# Mutating a nanobody against a MarR family regulator

The target was a DNA-binding transcriptional regulator of the MarR family, from Burkholderiales.

Target sequence: MQDRIERMKAEWAREYPELDSDVMATVGALLEAGQLLEKQRLIPFAAKFGLQKGEFDVLASLRRAGAPYELTPTNLYEAMLLTSSAMTSRLDRLERAGLVERRPDPADRRGVRVRLTAKGLDLINEILPKHVANEQDALARLDVAERKELDRLLGKLIQGLAPSREP

Starting nanobody: ELQLVESGGGLVQAGGSLTVSCAASGFTFSSGYMHWSRQAPGKERELVATILKSGYTAYADTVKGRFTISRDNAKNTLYLQMNSLKPEDTAMYYCAREKPGRPLEDYWGQGTQVTVSG

Folding the sequences together gives this model.
């Protein structure tokens, strides 16, 4: 537990002893760890290559889709929980940089598909191993067993938080 | 021994041009990305330009259209061509090379001073 979170626990234990301050601390630590990972590691990494983190995520999603490395904007929105306007802005920047192209969707005459260009494919292939190295370094305080236990616990949390509960 | 030695800095008038260079040794020059960063007095170091193994380049918004990063693999030398220089471009300019396996921990040179007057 971090000093900030231990102070918060102690303050609640004093001011409202009946609250489960341990649960509050656990949720706080989870949120802080995610924010630190993004701010200290993921955003600075993408910036080294002239990318915003969301732009890196688009390139990675297209690469992961397999040849021909294309997806609809809807598949991209859903994967990244973005509004359509935020996605459009990212695609505009990536297309101006020559990293993606928009093509008519043969299955939907009003739709488009987004595809990696050759330049975009070369870029994402070069930087993905470095991205993984950055993530490995970010998790270096955890050994293999601890990372597996973290994966299990995060999976349980995500499953329990997933939407689709009816009133 | 990885070494990065910048040179070519100096005093230049606003609107002028300057090329700084970085002689590199102790690693396979073309095998990773390199970049230029700069630090003005009292400010944090900021990325200026990056060049990747593939030849992909990226630039900070403040220098786009004015600065060009390039390299000569035969001479193991990284270049930064700076055109249309402004007083706010005054800074110590650092050459940097990725540290394999530690992508946020770069190798850095000692820097070369660029001063833009007027």
């Amino acid at each position: 537990m971090q000093d900030r979170i231990e102070r918060m626990k102690a303050e609640w234990a004093r001011e409202y002893p009946e609250l489960d301050s341990d649960v509050m601390a656990t949720v706080g630590a989870l949120l802080e760890a995610g924010q630190l990972l993004e701010k200290q590691r993921l955003i600075p990494f993408a910036a080294k290559f002239g990318l915003q983190k969301g732009e890196f995520d688009v390139l990675a999603s297209l690469r992961r889709a397999g040849a021909p490395y294309e997806l609809t904007p809807t598949n991209l929105y859903e994967a990244m929980l973005l509004t359509s306007s935020a996605m459009t802005s990212r695609l505009d920047r990536l297309e101006r940089a020559g990293l993606v192209e928009r093509r008519p969707d043969p299955a939907d005459r009003r739709g488009v598909r987004v595809r990696l260009t050759a330049k975009g494919l070369d870029l994402i292939n070069e930087i993905l191993p470095k991205h993984v190295a950055n993530e490995q370094d970010a998790l270096a305080r955890l050994d293999v067993a601890e990372r597996k236990e973290l994966d299990r616990l995060l999976g349980k949390l995500i499953q329990g938080l997933a939407p689709s509960r009816e009133p | 021994e990885l070494q990065l030695v910048e040179s070519g800095g100096g005093l230049v008038q606003a609107g002028g041009s300057l090329t700084v260079s970085c002689a590199a040794s102790g690693f396979t020059f073309s095998s990773g990305y390199m970049h230029w960063s700069r630090q003005a007095p009292g400010k944090e170091r900021e990325l200026v330009a990056t060049i990747l193994k593939s030849g992909y380049t990226a630039y900070a918004d403040t220098v786009k259209g004015r600065f060009t990063i390039s390299r000569d693999n035969a001479k193991n030398t990284l270049y930064l061509q700076m055109n249309s220089l402004k007083p706010e471009d005054t800074a110590m300019y650092y050459c940097a090379r990725e540290k394999p396996g530690r992508p946020l921990e770069d190798y850095w040179g000692q820097g070369t001073q660029v001063t833009v007057s007027g």

The site was mostly helical, with the target's hydrophobic F45, F49, L123 and I127 lying among its charged K48, E126, K130 and D137. Numbering is sequential along each chain and follows no antibody scheme.

All structures and binding outcomes here are predictions, with no experimental measurements behind them. Each mutant was built from, and compared with, the best design so far, called the parent sequence. Mutations were always in the nanobody.

## Y33M, L52W, G101M and L104D

In the starting nanobody, Y33 (CDR1) and L52 (CDR2) both rested on target F49. In CDR3, G101 grazed target A133, while L104 lay against target R41, P44, F45, K48 and N134. With these mutations, predicted binding suffered greatly.

The mutant could not be placed reliably on the target, so no contacts were available to explain the loss.

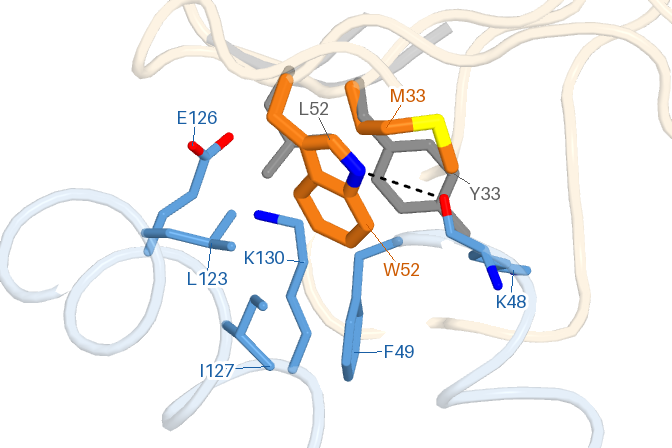
L52W and Y33M near target F49, E126 and K130, with old side chains gray, new ones orange and target residues blue. In every panel, a dashed line is a polar contact in that particular model; the discussion ignores those that don't recur across predictions.

## Y33W and E98D

Binder Y33 touched target K48, F49 and K130, and E98 in CDR3 formed a salt bridge with that same K130. The computed binding call was no change, and the parent sequence was kept.

W33 reached target F45 and I127 and hydrogen-bonded to target E126, while D98 preserved the bridge. Binder L104 lost target K48, which may have offset the additions.

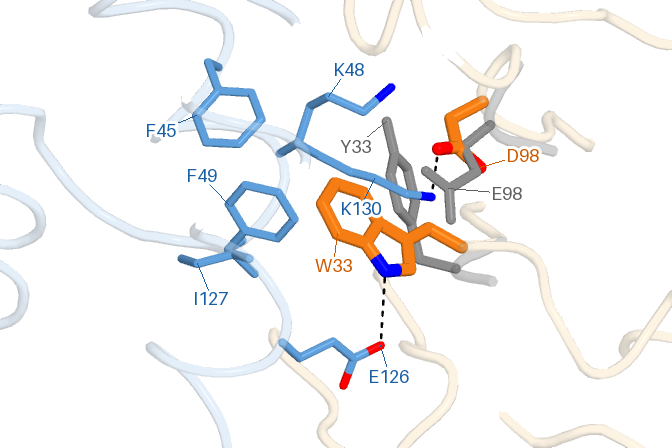
Y33W and E98D beside target F45, F49, E126 and K130.

## L52F, S54E, Y56R and G101H

In CDR2, L52 touched target F49 and E126, S54 hydrogen-bonded to that glutamate, and Y56 bonded to the target's F49 backbone. Binder G101 made little contact. This variant was predicted to bind far less avidly than the parent sequence.

No dependable pose emerged. A glutamate beside target E126 could have been repelled, but any of the mutations might have been responsible.

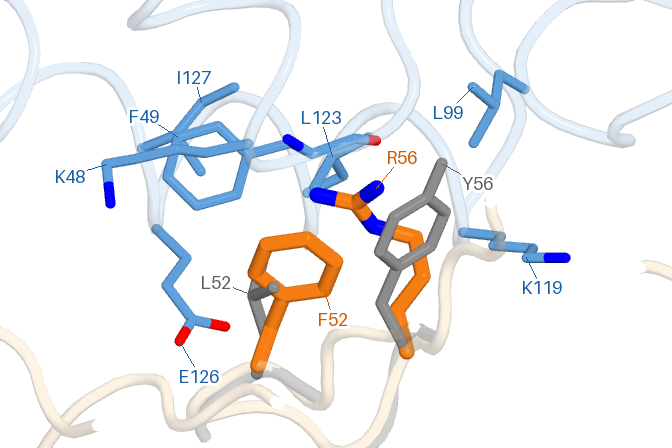
Y56R and L52F, laid onto the earlier design's pose, near target F49, K119, L123 and E126.

## Y33M, Y56F, L104F and D106Y

Binder Y33 and L104 both touched target K48, D106 in CDR3 formed a salt bridge with it, and Y56 bonded to the target backbone. On the matter of these mutations, modelled binding suffered.

F56 lacked the hydroxyl for that bond, M33 lost target K48, and F104 lost target N134. Y106 gave up the bridge, although binder E98 took it over. Several small losses may have added up.

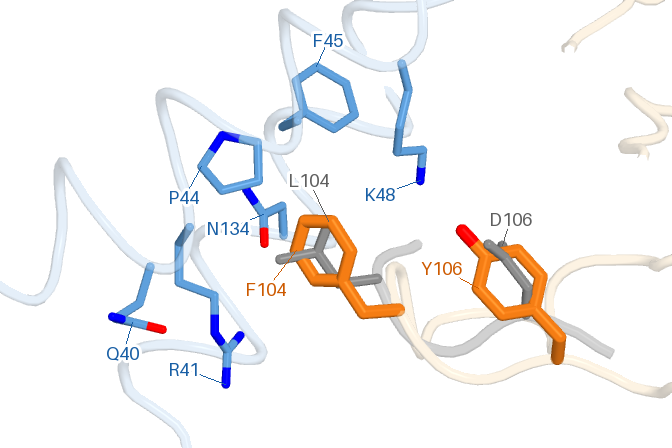
L104F and D106Y near target R41, P44, F45 and K48.

## Y33M and L52M

Binder Y33 and L52 shared target F49, with the tyrosine also reaching target K130. The predicted binding call for the methionine pair was a loss.

M33 no longer reached target K130, while M52 added target L123. Flexible methionines may have paid more to settle into place than the residues they replaced.

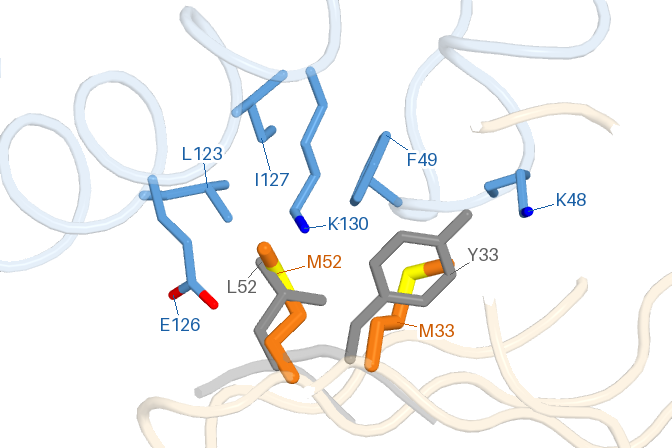
L52M and Y33M around target F49, L123 and K130.

## Y33W, E98D, G101N and R102K

Binder Y33 and E98 both engaged target K130, G101 skimmed target A133, and R102 in CDR3 paired with target D137. This mutant was expected to bind more avidly, and it became the parent sequence.

W33 again spread across target F45, F49 and I127 and bonded to target E126. D98 and K102 kept their salt bridges and also packed against their partners, while N101 remained marginal. Since Y33W with E98D had been neutral, G101N, R102K or both apparently made the difference in this background.

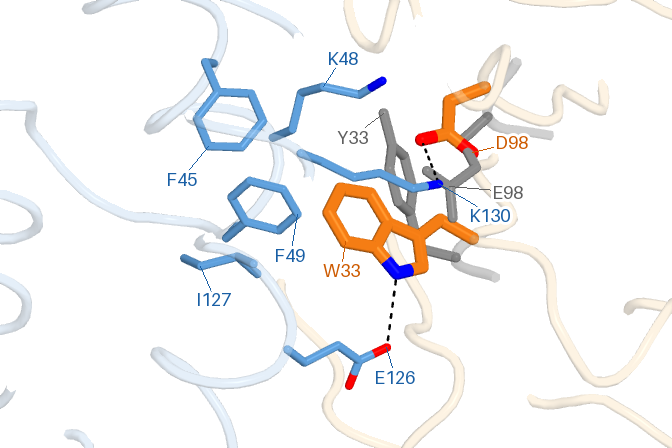
Y33W and E98D with target F45, F49, I127 and K130.

## Y56F and P103W

Binder Y56 bonded to the target's F49 backbone. P103 in CDR3 nestled against target F45, K130, A133 and N134, its backbone bonding to target K48. Predicted binding suffered with this pair.

Both hydrogen bonds disappeared, although F56 kept its packing and W103 formed a new bond to target N134. That addition probably fell short of replacing them.

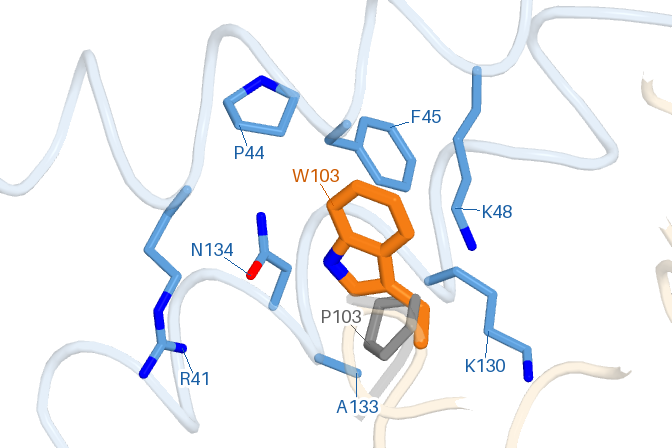
P103W among target F45, K48, K130 and N134.

## S54Y and Y56I

Binder S54 held target E126 through backbone and side-chain hydrogen bonds, and Y56 lay against target F49, K119 and L123. The computed call was a large loss of binding.

Y54 hardly reached the glutamate, and I56 touched only target D122 and L123. CDR2 had shed hydrogen bonds at both positions, a plausible reason for so steep a drop.

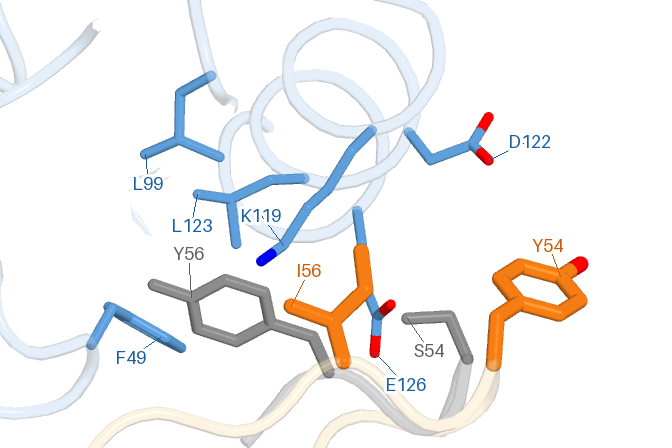
Y56I and S54Y near target F49, D122, L123 and E126.

## K53Y, S54K, A58W and P103Y

In CDR2, K53 and S54 bonded to target E126 and A58 touched target F49, while binder P103 sat against target F45 and its neighbors. The variant was predicted to bind less avidly than the parent sequence.

Backbone bonds to target E126 survived, but the serine's side-chain bond went. W58 added target G50, whereas Y103 retained only target N134. Binder K102 and L104 also lost packing, suggesting that CDR3 had been unsettled.

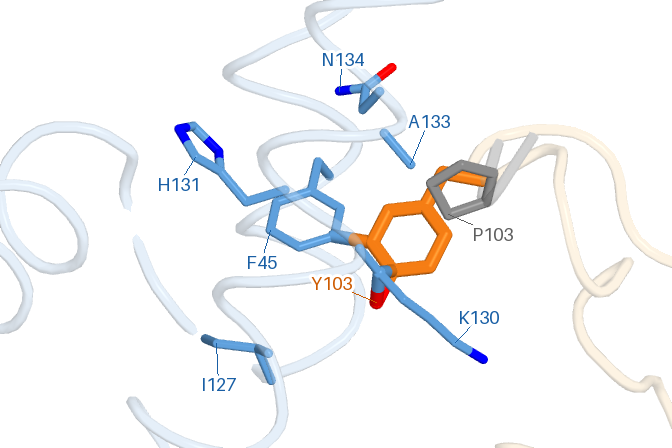
P103Y beside target F45, K130, A133 and N134.

## G32S and D106E

G32 in CDR1 had no lasting contact with the target, and binder D106 paired with target K48. Here modelled binding improved, and both mutations were carried forward.

S32 still made no steady contact, E106 kept the bridge, and binder D98 gained its own bridge to target K48. Better charge pairing or a less flexible CDR1 could have helped, but the mutations were not tested separately.

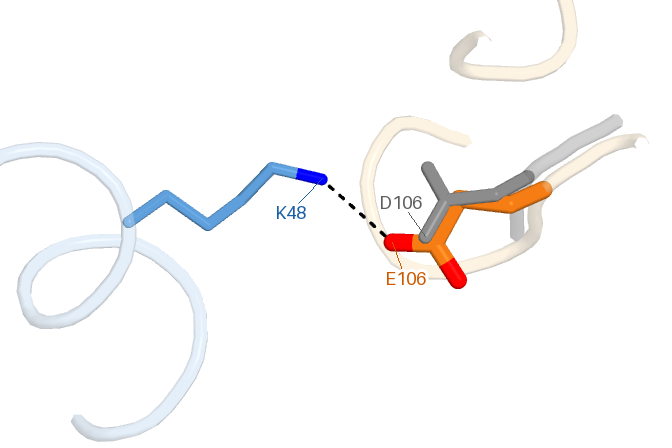
D106E next to target K48.

## Y56W and E106Y

Binder Y56 packed against target F49, K119 and L123, and E106 bridged to target K48. The predicted binding call was a gain, making this mutant the parent sequence.

W56 preserved the hydrogen bond to the target's F49 backbone and traded packing on that residue for target L99. Y106 only brushed target K48, which binder D98 still held. The larger ring, with its own hydrogen-bond donor, was a plausible source of the gain, though no mutant isolated it.

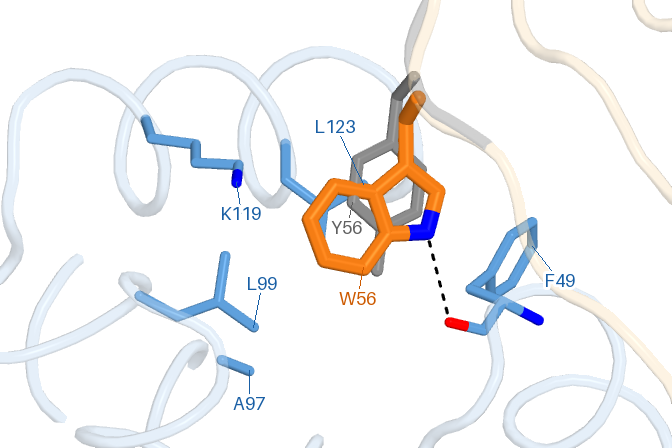
Y56W among target F49, L99, K119 and L123.

## W56S and L104Q

Binder W56 covered target L99, K119 and L123, and L104 covered target R41, P44, F45 and N134. This variant was expected to bind much less avidly than the parent sequence.

S56 had no stable contact, and Q104 offered only a hydrogen bond to the target's R41 backbone. The polar replacements probably left too much hydrophobic surface uncovered.

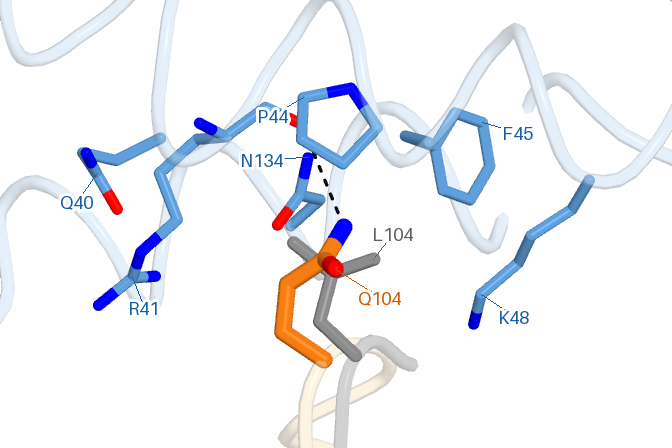
L104Q near target R41, P44, F45 and N134.

## W56D and K102H

Binder W56 bonded to the target's F49 backbone, and K102 formed a salt bridge with target D137. On the matter of this pair, computed binding suffered severely.

D56 scarcely met target L123, and H102 replaced the bridge with a hydrogen bond. Binder S54 also lost its backbone bond to target E126, so removing the ring may have loosened CDR2 more widely.

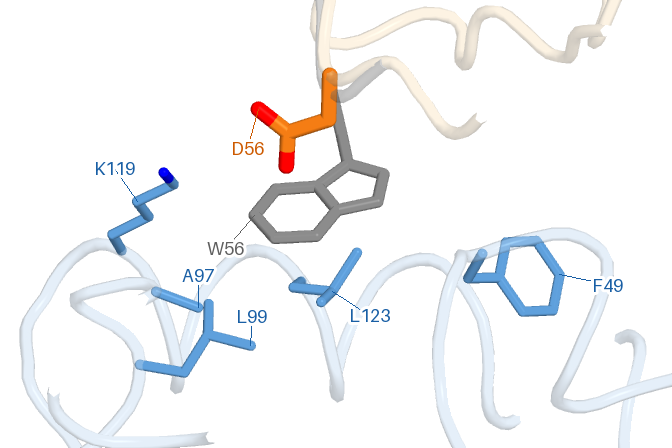
W56D beside target F49, L99, K119 and L123.

## P103E and Y106A

Binder P103 contacted target F45, K130, A133 and N134, while Y106 grazed target K48. The modelled binding call was a loss.

E103 gained a salt bridge to target K130, but binder D98 lost its own, and A106 made no lasting contact. The new charge seemed merely to swap partners for the lysine, at the expense of proline's rigidity.

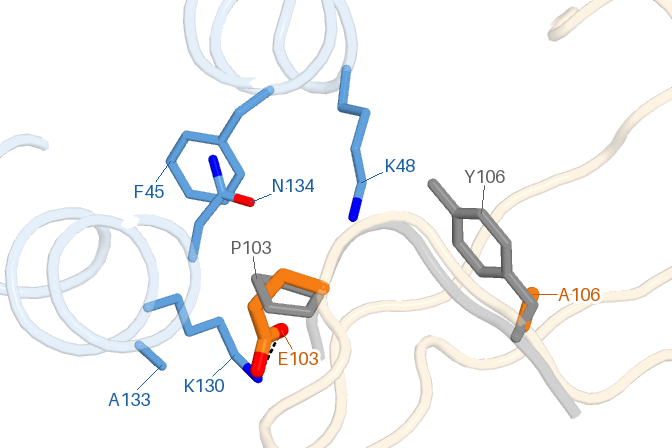
P103E and Y106A near target F45, K48 and K130.

## L52T and K102H

Binder L52 leaned on target F49 and E126, and K102 paired with target D137. The mutant was predicted to bind less avidly than the parent sequence.

T52 kept those neighbors and added a hydrogen bond to target E126, while H102 again lacked the salt bridge. The missing charge pair, threonine's smaller hydrophobic surface, or both could have outweighed the new bond.

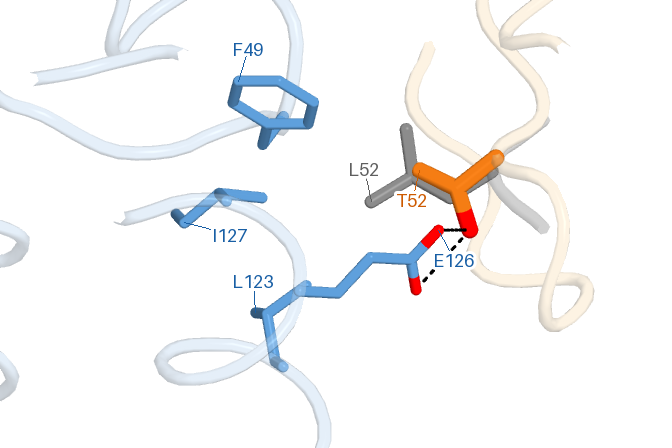
L52T beside target F49 and E126.

## W56I and L104S

Binder W56 engaged target F49, L99, K119 and L123, while L104 rested on the target helix bearing R41, P44 and F45. Predicted binding suffered heavily.

I56 met only target D122 and L123, and S104 made just glancing contacts. A new hydrogen bond from binder Y106 to target K48 did not compensate. As in the earlier isoleucine mutant, hydrophobicity alone seemed insufficient at position 56.

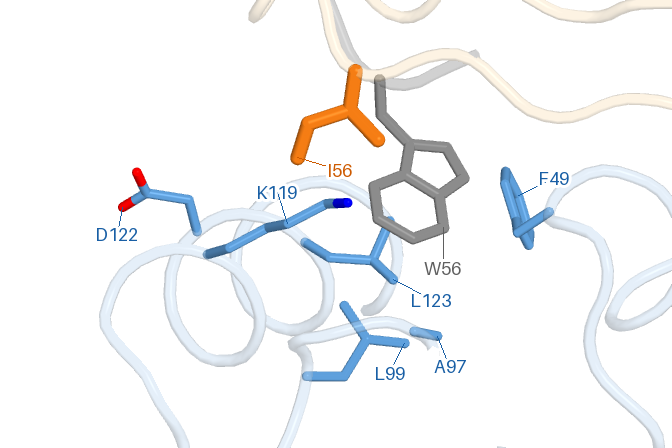
W56I near target F49, L99, D122 and L123.

## L52Y and D98E

Binder L52 sat against target F49 and E126, and D98 bridged target K48 and K130. The computed binding call was a large loss.

No trustworthy pose was found, as with every mutant carrying an aromatic residue at position 52. Because E98 had been tolerated in the starting design, crowding by the tyrosine was the likelier cause.

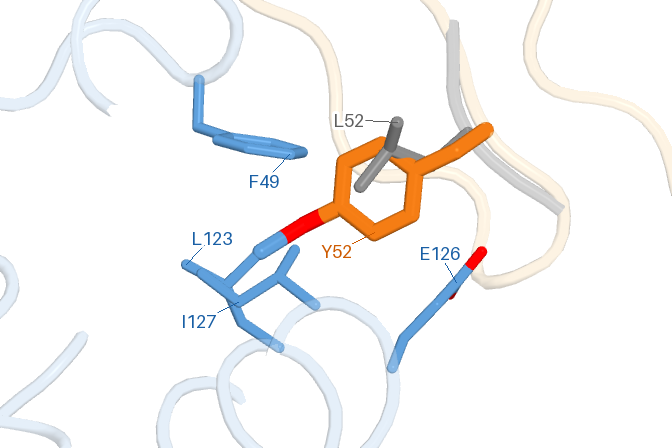
L52Y among target F49, L123, E126 and I127.

## The best design and what the target favors

The best design arose from the Y56W and E106Y mutant and was predicted to bind far better than the start, with a confidently modelled interface. Relative to the start, it carried G32S, Y33W, Y56W, E98D, G101N, R102K and D106Y.

Final nanobody: ELQLVESGGGLVQAGGSLTVSCAASGFTFSSSWMHWSRQAPGKERELVATILKSGWTAYADTVKGRFTISRDNAKNTLYLQMNSLKPEDTAMYYCARDKPNKPLEYYWGQGTQVTVSG

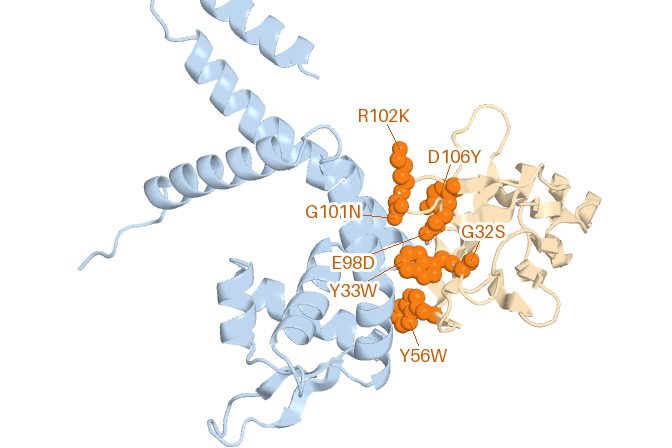
The final complex, with the target pale blue, the binder pale orange and side chains that differ from the start as orange spheres.

Because mutations came in groups, preferences at single positions remained inferences. In the binder's CDR2, the predictions favored a large aromatic at 56 able to donate a hydrogen bond to the target's F49 backbone, leucine at 52, and serine at 54 to hold target E126. In CDR1, tryptophan at 33 covered the hydrophobic patch, though it brought no gain with E98D alone.

In CDR3, they favored proline at 103 and leucine at 104 against target F45, aspartate at 98 between target K48 and K130, and a positive charge at 102 facing target D137. A salt bridge from binder position 106 appeared dispensable.

The predictions disfavored aromatics at 52, bulky or acidic replacements at 103, polar residues at 104, and anything at 56 that gave up the ring or its hydrogen bond.